The target was a HIT domain-containing protein from Nocardioides: MSATSDDCIFCTIVAGEIPADVIGRSEHAIAFKDLNPQAPFHALVVPLDHHENVAASAAADPAVIGHLVALADTVARESGNPDYRLVANTGAAVGQSVFHTHFHVLGGSSRMSESLI

The starting design was a 92-residue minibinder: SQLQIYENLAPRSGPKANLLILRIVIRQLEKRGKLPRRDARRLLRKLRRLKRDYERNGRRHSDRYWKRRIRRIFNELVRDVERHERELRRRQ

The predicted pose of the binder on its target:
């Protein structure tokens, strides 16, 4: 697996070639708002290096998972959302449509829907 | 879906980004078996020609003009994907 992919929407966002509403950045990850929010606060946390899913990222570098979680926590709290769900979809059958590792960060409601994105 | 990626991002982006988004969507659909290689190659050739025209003449027309031309290729892609899906179902 390469560190970047020219055929990946998230790699192009990481490179700055497609605009995104960036709300956080670390040495290893970028966070930006989801264009179709499923909660009042809905962000994506994405590693800079390209792997197809969370398991692949973890196999390549387990530390990156910690970096993703840390950035997710930071942007959620900075947005006033100390209570949030962190969701990763693995595979098209469960709704993964961009095959670049990402966590959904969902917050901003005291009664979050039981439906997952 | 990959088609929904274009629908979400294209309106919020300029023509250069639209060209890149559509190229990515076409290649991802081909990779996942949703679009035949022959159709992908034809659409990518059209997109490459449009990209070249944009690079030469981009300032002579509005962003809306260029984005409409890109969307015409996307509409062809949608028809090709739908046709391929029908062909796959017929085999089952």
């Amino acid at each position: 697996m390469s560190a970047t992919s020219d055929d990946c929407i998230f790699c192009t966002i990481v490179a700055g070639e497609i605009p995104a509403d960036v709300i956080g950045r670390s040495e290893h990850a970028i966070a930006f708002k989801d264009l179709n929010p499923q909660a009042p606060f809905h962000a994506l946390v994405v590693p800079l290096d390209h792997h197809e899913n969370v398991a692949a990222s973890a196999a390549a570098d387990p530390a990156v998972i910690g970096h993703l979680v840390a950035l997710a926590d930071t942007v959620a709290r900075e947005s006033g959302n100390p209570d949030y769900r962190l969701v990763a979809n693995t595979g098209a059958a469960v709704g993964q449509s961009v095959f670049h590792t990402h966590f959904h960060v969902l917050g901003g409601s005291s009664r979050m829907s039981e439906s997952l994105i | 879906s990959q088609l929904q990626i274009y629908e979400n991002l294209a309106p919020r982006s300029g023509p250069k980004a639209n060209l890149l988004i559509l190229r990515i969507v076409i290649r991802q659909l081909e990779k996942r078996g949703k679009l035949p290689r022959r159709d992908a190659r034809r659409l990518l050739r059209k997109l490459r020609r449009l990209k070249r025209d944009y690079e030469r003449n981009g300032r002579r027309h509005s962003d809306r003009y260029w984005k409409r031309r890109i969307r015409r290729i996307f509409n062809e892609l949608v028809r090709d994907v739908e046709r391929h899906e029908r062909e796959l179902r017929r085999r089952q």

The site combined a hydrophobic surface, formed by target I9, I18, L35 and their neighbours, with the acidic target residues D6, D7 and E52. The binder's first helix lay against target I9, L35 and S97, while its second ran from target I18 past D7 to E52 and F99. All structures and outcomes were computed, not measured by experiment. Each trial was compared with the best design so far, called the template.

## Trial 1

The predicted effect of N8D, R12H and L20I was stronger binding, and this variant became the template. In the first helix, position 8 still only grazed target L35 and N36, and H12 packed on L35 as arginine had. In the second, I20 kept target T12 and I18 but lost E17. These contacts did not explain the gain, and no substitution could be credited alone.

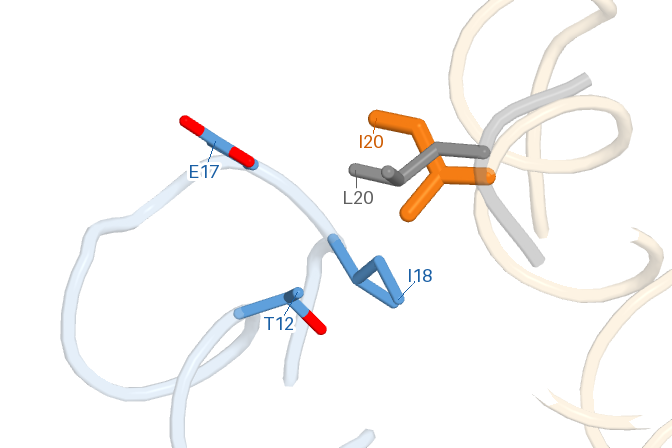
L20I beside target T12, E17 and I18, with the old side chain gray, the new one orange and target residues blue. The close-ups each come from a single predicted structure, whose polar contacts are dashed; the text counts only contacts that most of the models share.

## Trial 2

For R32K, the predicted verdict was unfavorable. Binder R32 had formed a salt bridge with target E52 and packed on F99. Lysine lost the bridge and scarcely reached F99, and binder I24 lost target C8. Positive charge alone was apparently insufficient without arginine's reach and flat guanidinium group.

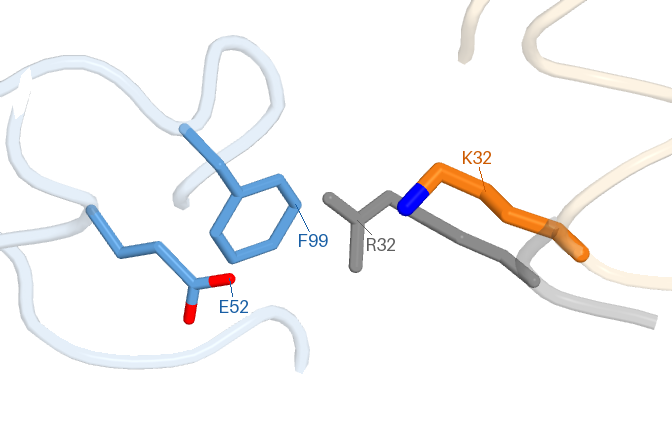
R32K with target E52 and F99.

## Trial 3

The H12V variant showed essentially unchanged binding in the model, so H12 stayed. Valine packed on target L35, as histidine and arginine had, suggesting that this contact accepted quite different side chains.

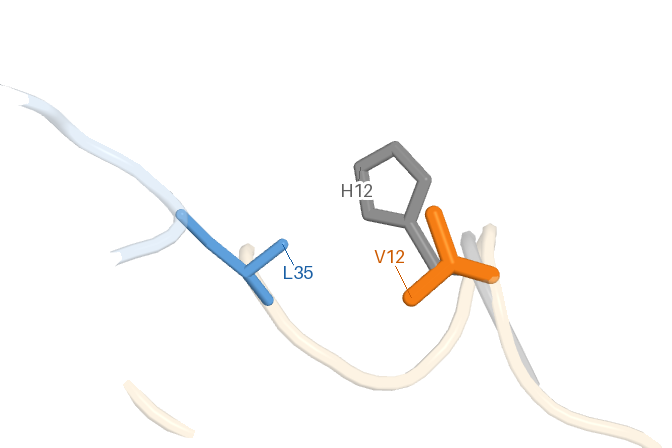
H12V with target L35.

## Trial 4

I20S was predicted to reduce affinity and was dropped. Isoleucine had packed on target T12 and I18, whereas serine made no steady contact. It was probably too small and polar to cover this patch.

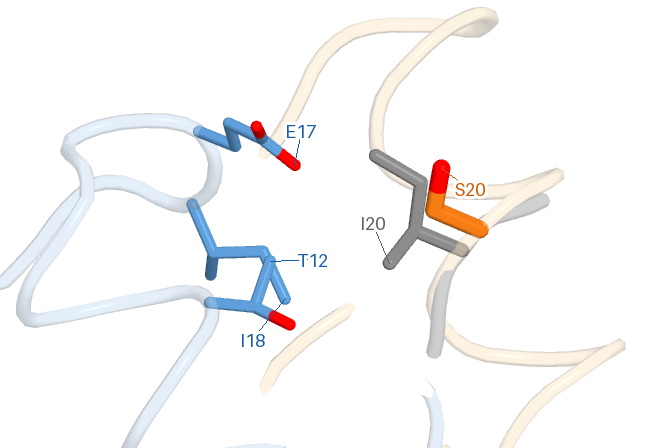
I20S with target T12, E17 and I18.

## Trial 5

With A17G, I24M, R27K and R32Y, the binder was predicted to be far looser than the template. It could not be placed reliably, so its contacts were unknown. In the template, I24 packed on target D7, C8 and I9, while R27 and R32 formed salt bridges with target D7 and E52. Disturbing these together may have been too much, and glycine at the lightly contacting position 17 could also have weakened the helix.

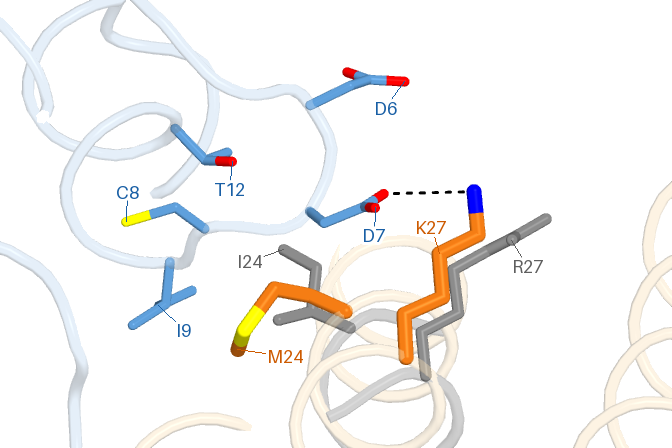
I24M and R27K with target D6, D7, C8, I9 and T12.

## Trial 6

The prediction for I21V, R27Y and K31S was much worse, again without a dependable binding pose. Valine shortened a side chain that had packed on target I9 and I18. The other substitutions removed the charges that paired R27 with target D7 and K31 with target E52, plausibly compounding the loss.

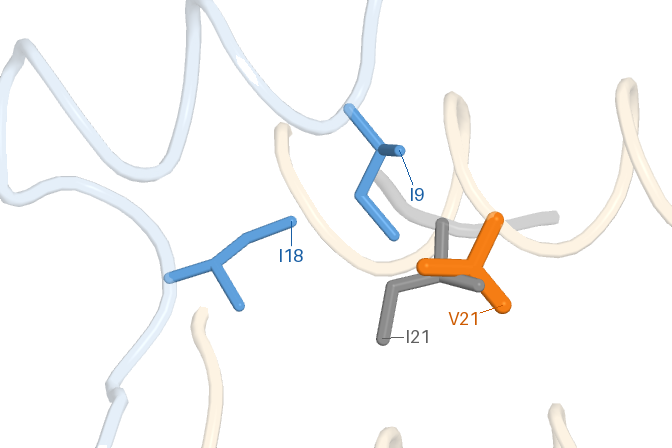
I21V with target I9 and I18.

## Trial 7

The predicted effect of Q2K, I20M and I24L was far weaker binding, and the pose was uncertain. Binder Q2 had hydrogen-bonded to the backbone of target S97, and both isoleucines had packed on the target. Their replacements were still hydrophobic, so shape may have mattered, although Q2K could equally have been responsible.

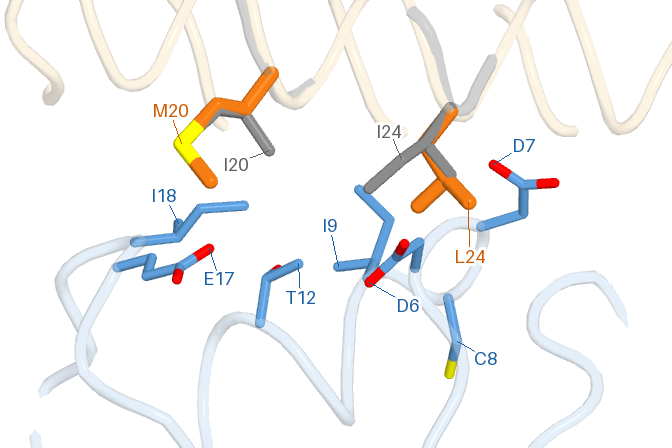
I24L and I20M, laid onto the template's pose, with target D6, D7, C8, I9, T12, E17 and I18.

## Trial 8

For S13Y, L29A, E76R and R89A, the computed verdict was favorable, and all four entered the template. In the loop after the first helix, S13 had packed only on target P19. Tyrosine covered target I18, P19 and L35 and hydrogen-bonded to the P19 backbone. The backbone of binder D8 also gained a hydrogen bond to target N36. The other three positions made no steady target contact, so the aromatic ring was the likeliest contributor, though it was not tested alone.

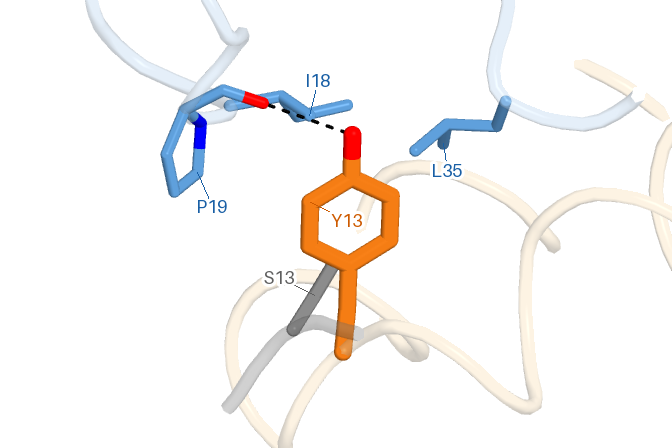
S13Y with target I18, P19 and L35.

## Trial 9

The variant carrying S1N, D8G, Y13M and I21L showed poorer predicted binding and was set aside. Methionine kept target I18 and P19 but lost L35 and the hydrogen bond, and G8 lost target N36. Binder N1 and L21 contacted much what their predecessors had, while packing shifted elsewhere. The losses at positions 8 and 13 offered the simplest explanation.

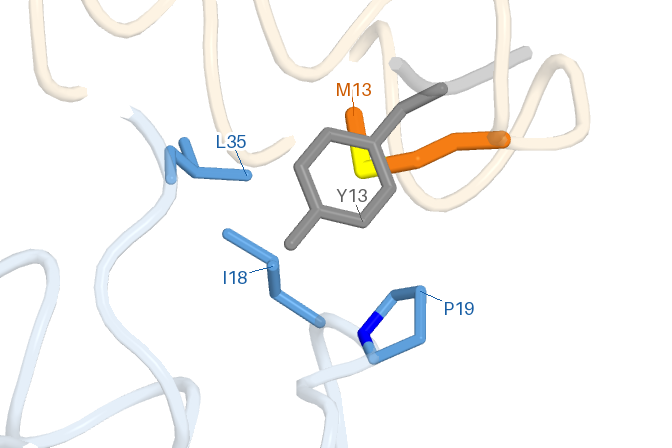
Y13M with target I18, P19 and L35.

## Trial 10

D8N was modelled as affinity-neutral, and D8 was retained. Asparagine still packed on target N36, but the backbone hydrogen bond disappeared, while binder I5 gained target V98. Neither that bond nor the negative charge seemed essential.

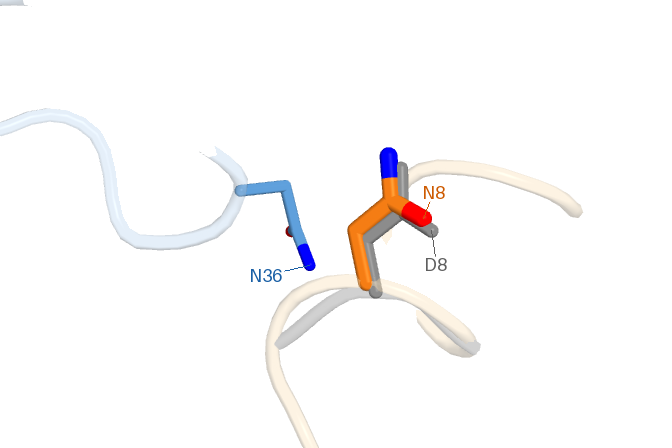
D8N with target N36.

## Trial 11

With L9S, R27K, K31L and R32E, binding was predicted to be much looser than in the template. Binder K27 preserved the salt bridge to target D7, but both bridges to target E52 vanished, and E32 brought a probably repulsive charge near it. Binder S9 and I21 no longer packed on target I9, and binder Q28 lost its hydrogen bond to the target D7 backbone.

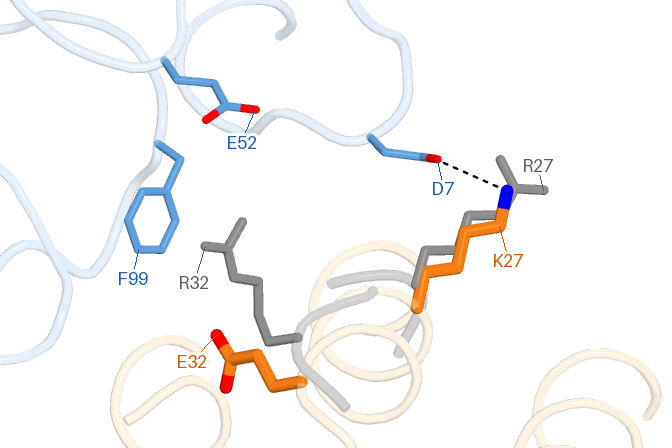
R27K and R32E with target D7, E52 and F99.

## Trial 12

R32L was, in a word, worse by prediction, and was not kept. Leucine could not form a salt bridge with target E52 and only brushed F99. Together with R32K, this suggested that neither hydrophobicity nor charge alone could replace arginine.

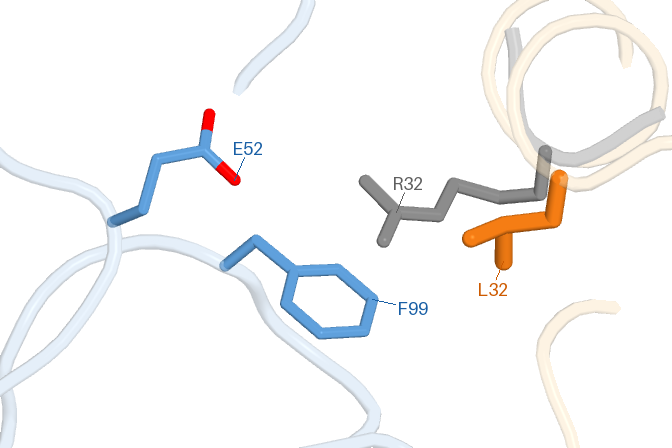
R32L with target E52 and F99.

## Trial 13

The predicted effect of S1H, R23N, R27Y and R32V was much weaker binding. Binder N23 lost the hydrogen bond to the target D6 backbone, Y27 packed on target D7 without a salt bridge, and H1 and V32 made no steady contact. Binder Q2 and I21 also lost target S97 and I9, respectively. Removing three arginines probably left the acidic residues poorly complemented.

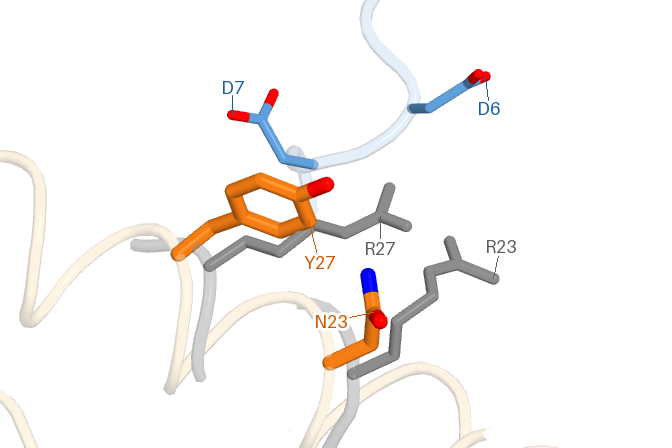
R27Y and R23N with target D6 and D7.

## Trial 14

For A17V, the predicted verdict was favorable, and the variant became the template. Near the start of the second helix, alanine had only grazed target I18, whereas valine packed against it. Its two extra methyl groups presumably filled a hydrophobic gap. Binder I5 also gained target V98, though that contact had accompanied the neutral D8N as well.

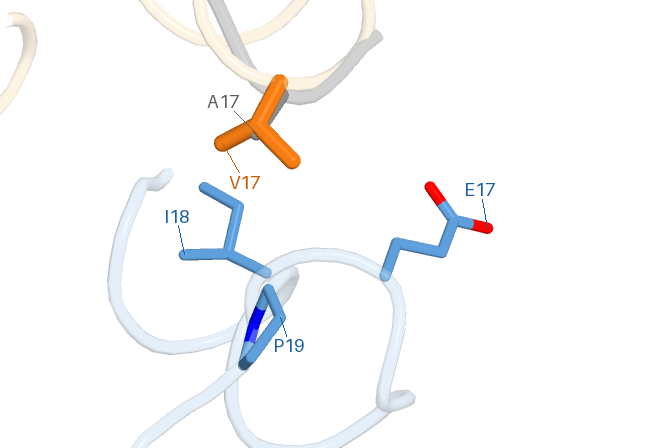
A17V with target E17, I18 and P19.

## Trial 15

The I5F, Y13E and R27E variant showed far poorer computed binding, with no trustworthy pose. Phenylalanine may have crowded the space that I5 occupied against target I9, S97 and V98. The glutamates were also plausible liabilities, one replacing the ring on target I18, P19 and L35, the other reversing the charge paired with target D7.

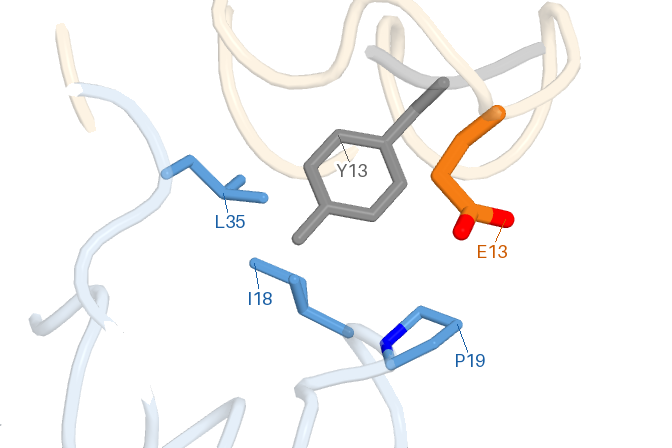
Y13E, laid onto the template's pose, with target I18, P19 and L35.

## Trial 16

Y13S, I20L and R32H were together predicted to reduce affinity sharply. Binder S13 hardly reached target P19, L20 exchanged target I18 for T12, and H32 kept target F99 but lost the E52 salt bridge. Small packing gains elsewhere came with further losses and apparently could not compensate.

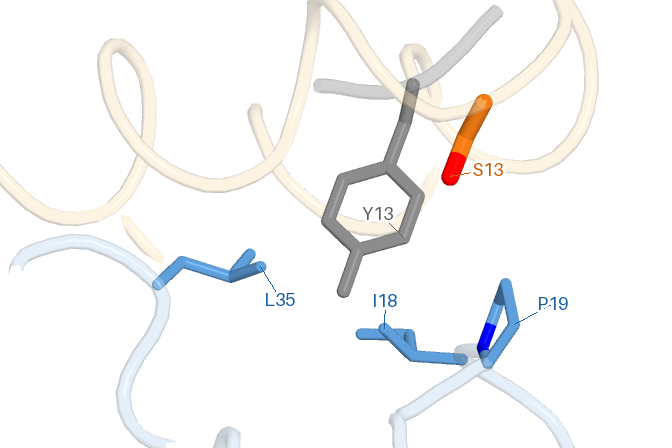
Y13S with target I18, P19 and L35.

## Trial 17

With D8Q, H12R, Y13S and D53E, the binder was expected to be far looser than the template. Binder Q8 hydrogen-bonded to target N36, R12 still packed on target L35, and position 53 remained out of contact. Binder S13, however, lost all of tyrosine's contacts, making it the most probable cause.

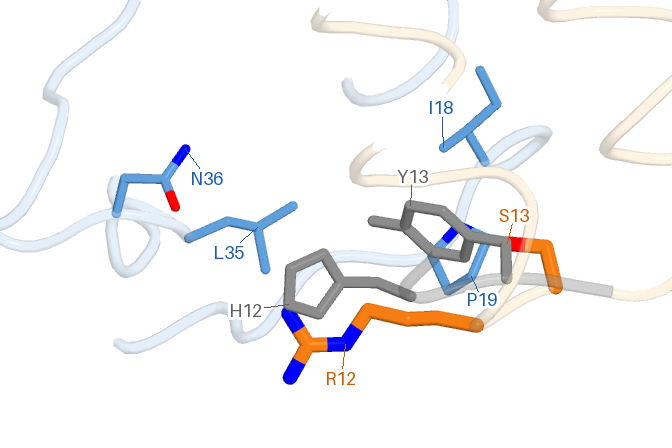
Y13S and H12R with target I18, P19, L35 and N36.

## Trial 18

The prediction for I5R, Y13I, V17T and R32F was much worse, and no reliable pose emerged. Arginine and threonine put polar groups where the template packed on target I9, V98 and I18. Isoleucine lacked tyrosine's ring and hydroxyl, and phenylalanine could not form a salt bridge with target E52. Any of these might have contributed.

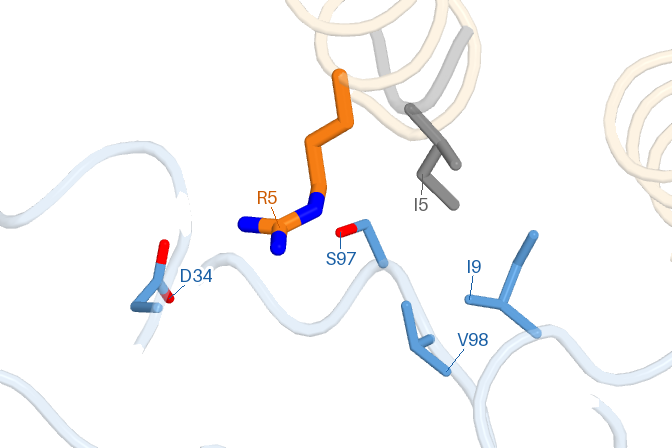
I5R, laid onto the template's pose, with target I9, D34, S97 and V98.

## The resulting design

The best design came from trial 14 and carried N8D, R12H, S13Y, A17V, L20I, L29A, E76R and R89A. It was predicted to bind far better than the start, through a confidently modelled interface.

Its sequence was: SQLQIYEDLAPHYGPKVNLIILRIVIRQAEKRGKLPRRDARRLLRKLRRLKRDYERNGRRHSDRYWKRRIRRIFNRLVRDVERHERELARRQ

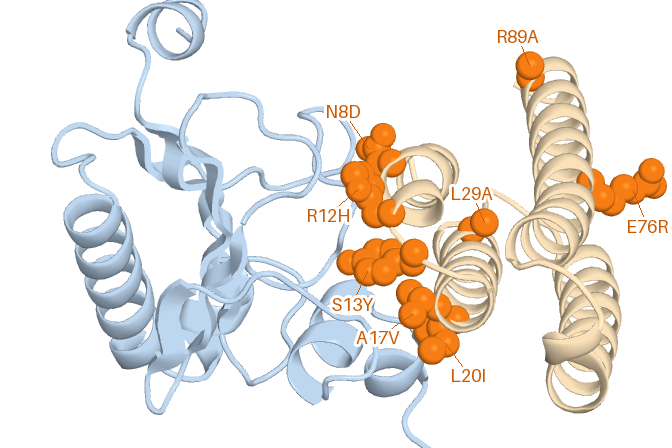
The final complex, with the target pale blue, the binder pale orange and side chains that differ from the start as orange spheres.

The predictions favored close hydrophobic cover of target I9, I18, P19 and L35. Binder Y13 supplied a broad ring and a hydrogen bond, V17 and I20 packed on target I18, and I5, L9, I21 and I24 surrounded target I9. Beside this surface, they favored basic residues, with binder R23 at the target D6 backbone, R27 at target D7, and K31 and R32 at target E52. Arginine at position 32 also packed on target F99, and neither lysine nor leucine matched it. Binder positions 8 and 12 tolerated some variation.

Single substitutions supported V17, I20 and R32 directly, whereas the other preferences rested on contacts and combined changes. The predictions argued against small or charged residues on the hydrophobic surface, against losing the tyrosine, and against neutralizing or reversing the positive charges facing target D7 and E52.